# A nanobody against a thioredoxin-like domain

The starting nanobody sits against a loop and neighbouring strands of a thioredoxin-like fold domain-containing protein from *Caldilinea aerophila*.

Target sequence: MKQAAPLQLKVYVTPHCFNCDYAMEIAETVRRRYPHVAVQVIDLSDPQEPRPEIVFATPTYLLNGCVWSLGNPSQQQIEKTFGRVAEHSS

Starting nanobody: DVQLVESGGGSVQAGGSLRLSCAASGRTSGIEAMAWFRQAPGKEREFVVAIELSDGSTSYADSVKGRFTISVDNAKDTVYLQMNSLKPEDTAVYYCAALAYDPDTGLMPNYWGLGTQVTVSS

Residues are numbered sequentially along each chain, not by an antibody scheme. All structures and effects on binding here are a model's predictions, presumably reasonable but never measured.

In the target's loop, F56 is surrounded by the binder's A33, A35, F37, F47, A50 and L99, while E53 forms a salt bridge with binder R45. CDR3 covers the strands: L107 rests on target L63, C66 and W68, and M108 makes a backbone hydrogen bond with target V67. Each step is compared with the parent, the best design so far.

## Step 1: A33I and S59A

With A to I at position 33 and S to A at position 59, computed binding goes down sharply. In the parent, A33 in CDR1 lies against target F56, which S59 in CDR2 only grazes. The variant has no reliable placement. Isoleucine may crowd the ring, but the two effects cannot be separated.

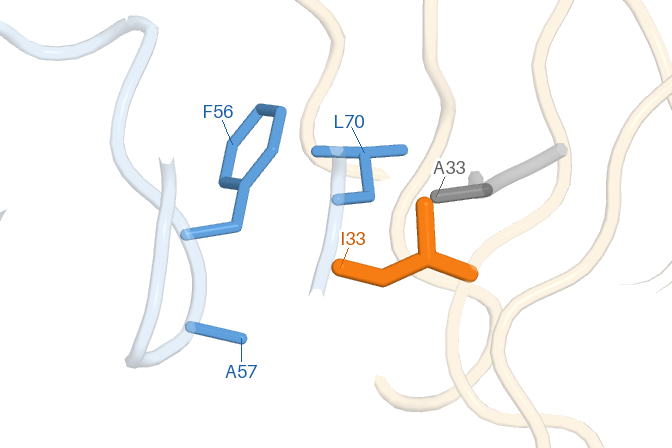
A33I near target F56, A57 and L70, with the old side chain gray, the new one orange and target residues blue. The close-ups each come from a single predicted structure, whose polar contacts are dashed; only those that persist from model to model count as bonds in the text.

## Step 2: E52S

Changing E to S at position 52 is expected to reduce affinity greatly. This CDR2 glutamate only brushes target A57 and L70, yet with serine the binding mode becomes uncertain. Such marginal contacts do not explain the loss.

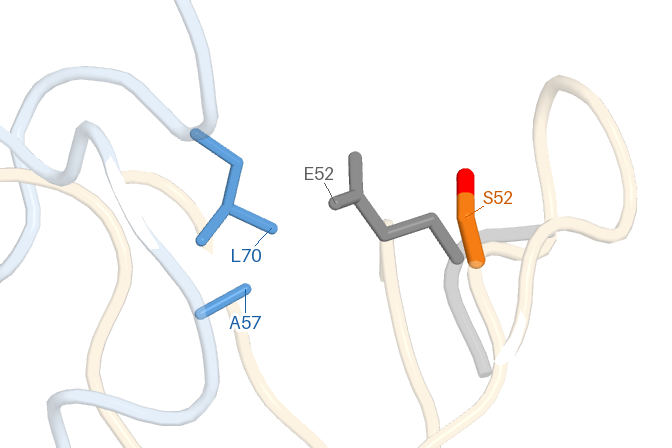
E52S overlaid on the parent's pose, near target A57 and L70.

## Step 3: L107A and N110K

Computed binding falls steeply with L to A at position 107 and N to K at position 110. No convincing complex emerges. Alanine would leave much of the target's L63, C66 and W68 patch uncovered, and lysine brings a charge to where N110 met target I54. Either could be responsible.

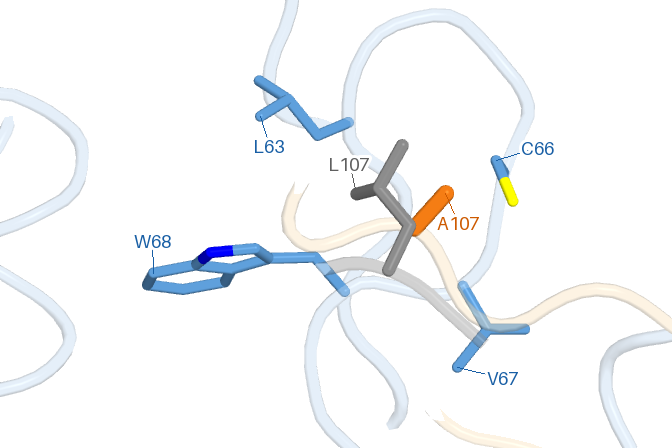
L107A overlaid on the parent's pose, near target L63, C66, V67 and W68.

## Step 4: L99Y

The substitution of L to Y at position 99 is expected to enhance affinity greatly. Tyrosine keeps this CDR3 position's contacts with target F56, V67 and L70, and also reaches target I54, touching it and hydrogen bonding to its backbone. The likely advantage is a broad ring for nonpolar packing, tipped with a hydroxyl that can satisfy an exposed peptide group.

Nearby, binder E52 gains contact with target F56, while binder A35 and F37 lose it and W112 leaves target E53. This variant becomes the parent.

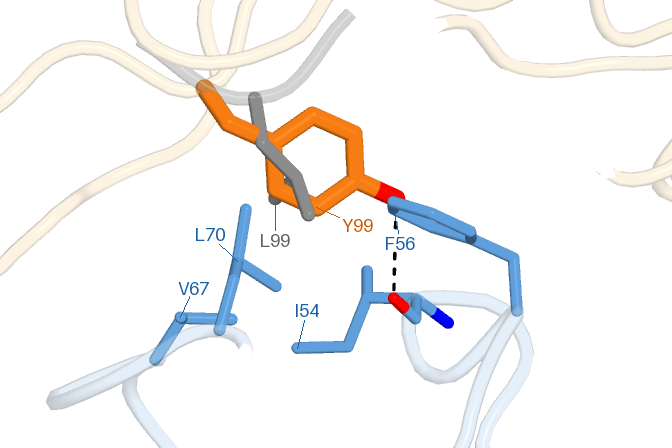
L99Y among target I54, F56, V67 and L70.

## Step 5: M34R

After M to R at position 34, computed binding is essentially unchanged. Neither side chain at this CDR1 position makes lasting contact with the target, which probably explains why such different chemistry is tolerated. The parent is kept.

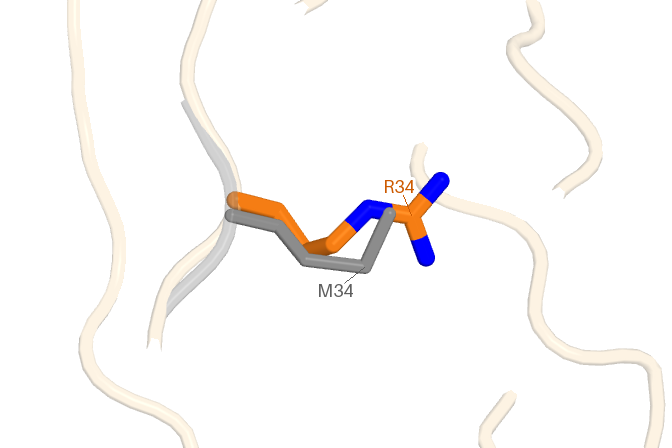
M34R, with no target residue close enough to be drawn.

## Step 6: G106V and M108L

Together, G to V at position 106 and M to L at position 108 send computed binding far down. The parent's G106 skims target W68, and M108 lies on target V67 and L70. The variant's position is unresolved. Losing glycine's flexibility, or adding a branch at 108, might disturb the backbone hydrogen bond to target V67.

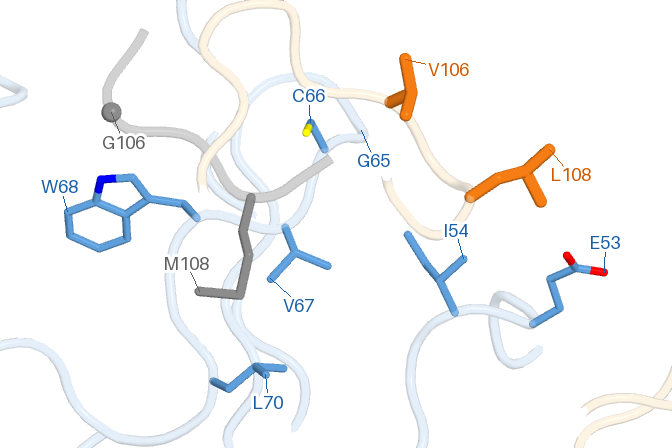
M108L and G106V overlaid on the parent's pose, near target residues including V67, W68 and L70.

## Step 7: A33P, Y99F and N110D

Combining A to P at position 33, Y to F at position 99 and N to D at position 110 is expected to reduce affinity substantially. The nanobody shifts: P33 meets target L70 instead of F56, and binder E52 also leaves F56. F99 retains target I54, F56 and V67, but loses L70 and, lacking a hydroxyl, the hydrogen bond. D110 still touches target I54, now placing a charge beside a hydrocarbon. The missing hydroxyl is a plausible cause, though it is not isolated.

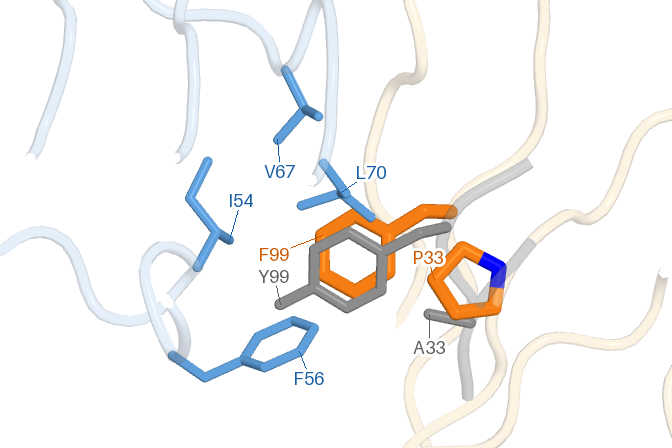
Y99F and A33P beside target I54, F56, V67 and L70.

## Step 8: Y99K, D104G and P109L

With Y to K at position 99, D to G at position 104 and P to L at position 109, computed binding drops markedly. No dependable pose remains. Lysine would put a charge in the tyrosine's largely nonpolar site. The other substitutions may loosen CDR3, where P109 touched target C66 and D104 had no persistent partner.

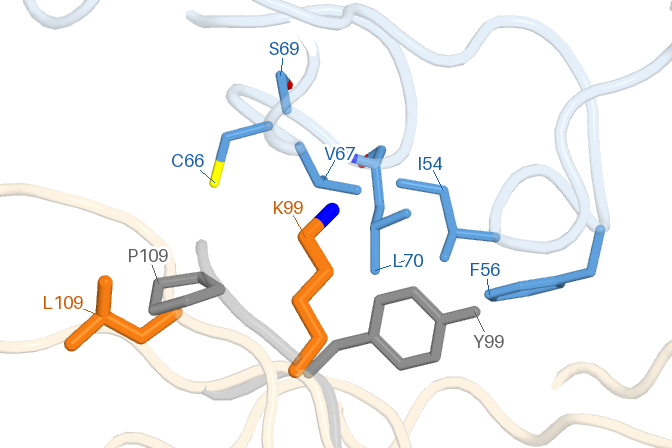
Y99K and P109L overlaid on the parent's pose, near target residues including I54, F56 and C66.

## Step 9: S59T, Y99A and L107I

A large reduction in affinity is expected from S to T at position 59, Y to A at position 99 and L to I at position 107. The model cannot place this variant with confidence. Alanine removes both ring and hydroxyl, probably the most serious change. However, isoleucine also reshapes the side chain facing target W68, and threonine enlarges one at the fringe of target F56 and A57.

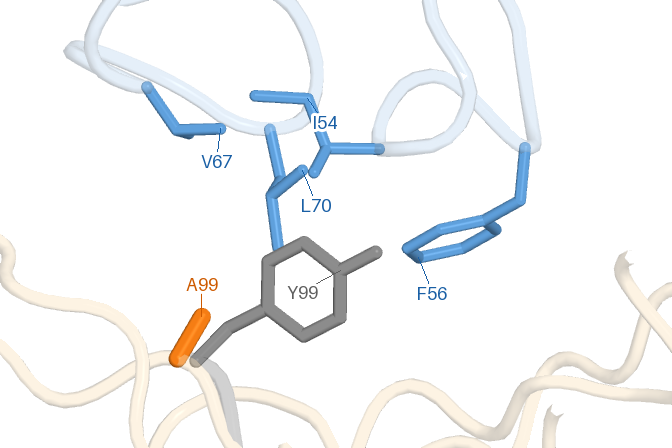
Y99A overlaid on the parent's pose, near target I54, F56, V67 and L70.

## Step 10: A33F and E52V

Pairing A to F at position 33 with E to V at position 52 takes computed binding down a long way. Both parent residues touch target F56, and the variant finds no clear seat. A second ring may not fit there, although losing the glutamate was also costly in step 2.

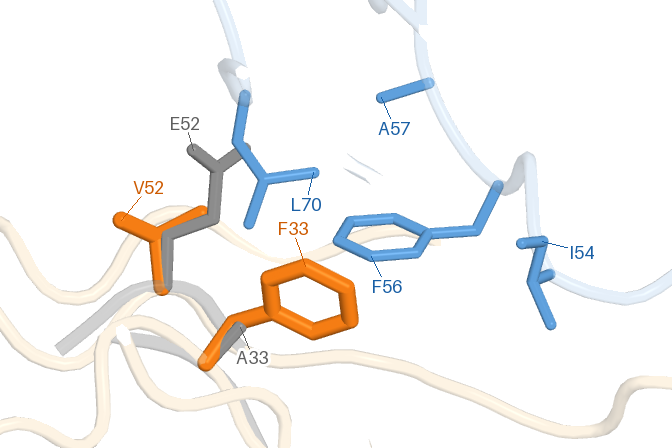
A33F and E52V overlaid on the parent's pose, near target I54, F56, A57 and L70.

## Step 11: A50V

On its own, A to V at position 50 is expected to reduce affinity severely. The CDR2 alanine sits directly against target F56, and with valine the pose is no longer trustworthy. Valine branches next to the backbone, so its methyl groups may intrude on the ring's space.

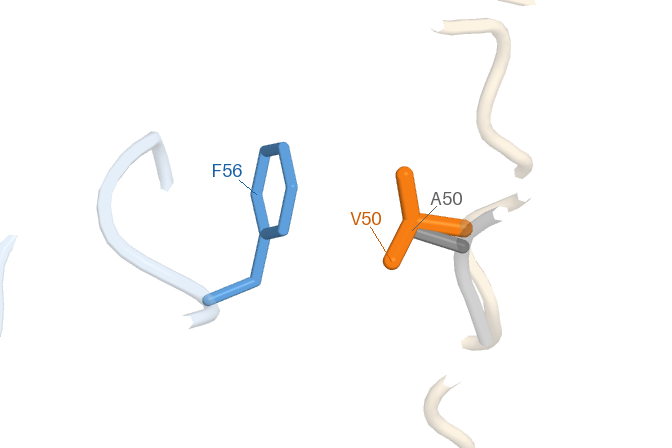
A50V beside target F56.

## Step 12: N110F

Computed binding goes down heavily with N to F at position 110. Asparagine touches target I54 in the parent, whereas the variant has no well-defined arrangement. Phenylalanine suits isoleucine chemically, so its bulk is the likelier problem.

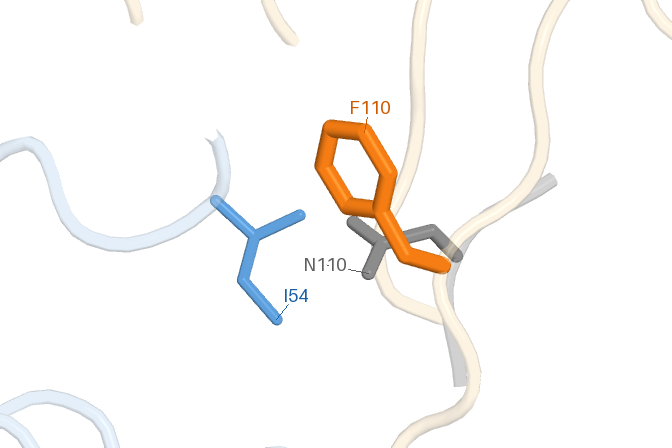
N110F beside target I54.

## Step 13: A33V and N110T

With A to V at position 33 and N to T at position 110, computed binding goes up. V33 keeps target F56 and extends to L70, while T110 stays on target I54. Binder W112 regains target E53, and binder E52 loses F56. Both new side chains are compact and branched, and may add nonpolar contact without the bulk of the larger ones tried earlier. Neither can be credited alone, and both pass into the new parent.

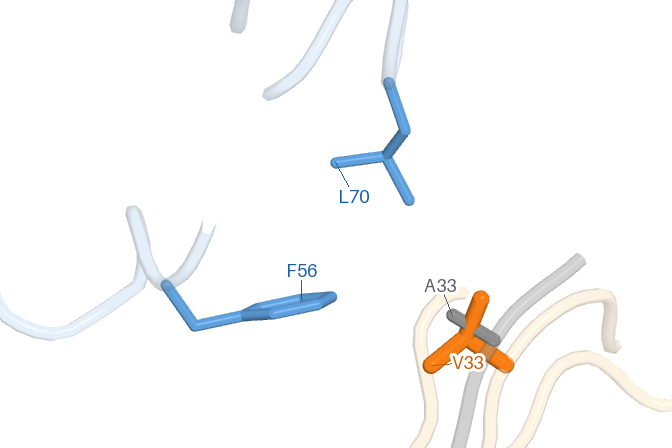
A33V beside target F56 and L70.

## Step 14: T105I

Replacing a CDR3 threonine, T to I at position 105, is expected to reduce affinity considerably. T105 makes only glancing contact with target R84, yet the variant lacks a credible pose. The contacts do not account for this, though the hydroxyl might support the loop's shape.

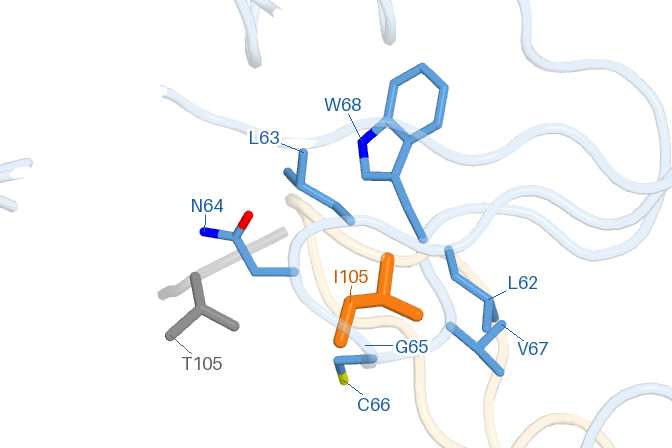
T105I overlaid on the parent's pose, near target L62 through W68.

## Step 15: A50P, P103F and L107K

Computed binding plunges with A to P at position 50, P to F at position 103 and L to K at position 107. The complex becomes uncertain. Lysine brings a charge to the hydrophobic patch of target L63, C66 and W68, an apparent mismatch. Replacing P103, which just reaches target K80, could also relax CDR3, and proline at 50 alters the surface facing target F56.

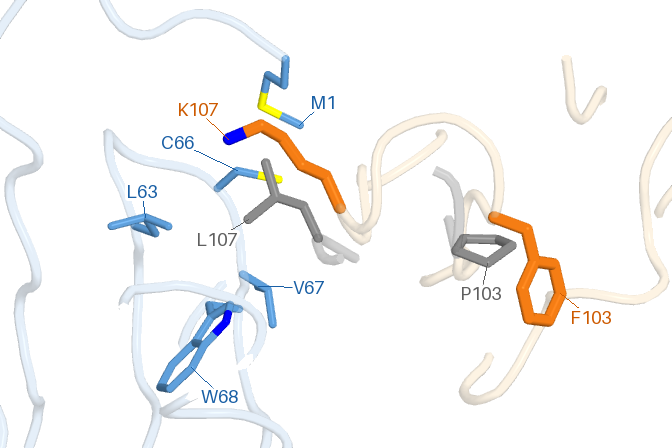
L107K and P103F overlaid on the parent's pose, near target residues including L63, C66 and W68.

## Step 16: M34R, A50P and T110V

The combination of M to R at position 34, A to P at position 50 and T to V at position 110 is expected to enhance affinity. R34 again has no lasting target contact. P50 stays against target F56 and V110 against I54, while binder F47 gains I54 and binder E52 returns to F56.

Valine swaps threonine's hydroxyl for a methyl, plausibly a better neighbour for isoleucine. Proline's ring folds back onto the backbone and may fit where valine at 50 did not, which suggests that step 15 suffered from its other substitutions. Individual contributions remain unknown, and all three are kept.

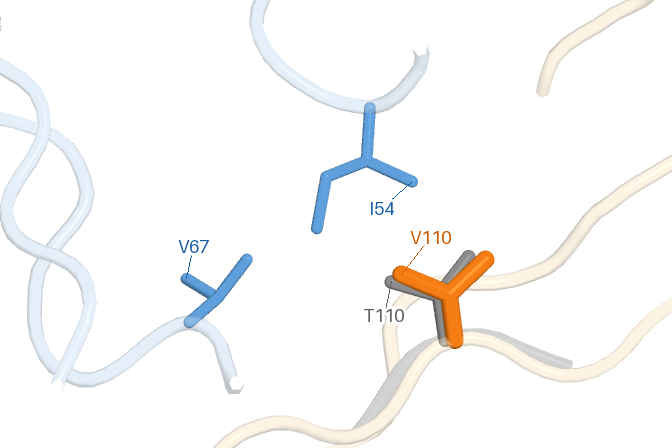
T110V beside target I54 and V67.

## The resulting design

The best design overall carries A33V, M34R, A50P, L99Y and N110V. Its computed binding is far above that of the start, and its interface is confidently predicted.

Final nanobody: DVQLVESGGGSVQAGGSLRLSCAASGRTSGIEVRAWFRQAPGKEREFVVPIELSDGSTSYADSVKGRFTISVDNAKDTVYLQMNSLKPEDTAVYYCAAYAYDPDTGLMPVYWGLGTQVTVSS

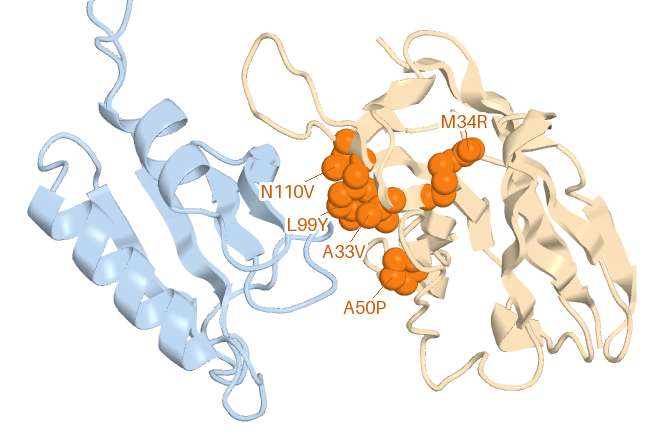
The whole final complex, with the target pale blue, the binder pale orange and side chains that differ from the start as orange spheres.

## What this target wants from a binder

The predictions favor a close, mostly nonpolar fit around target I54 and F56. The clearest preference is tyrosine at binder position 99, whose ring packs there while its hydroxyl presumably supplies the bond to the I54 backbone. Around it, they favor compact side chains: valine at 33 and 110, and proline or alanine at 50.

The favored designs all keep L107 on target L63, C66 and W68, the backbone pairing of M108 with target V67, and the salt bridge from R45 to target E53.

Substitutions to avoid, each predicted to be harmful alone, are valine at 50, phenylalanine at 110, serine at 52 and isoleucine at 105. The last two show that a lightly contacting residue can still matter. Bulky groups at 33 and charges at 99, 107 or 110 also look unfavorable, though that evidence comes only from combinations.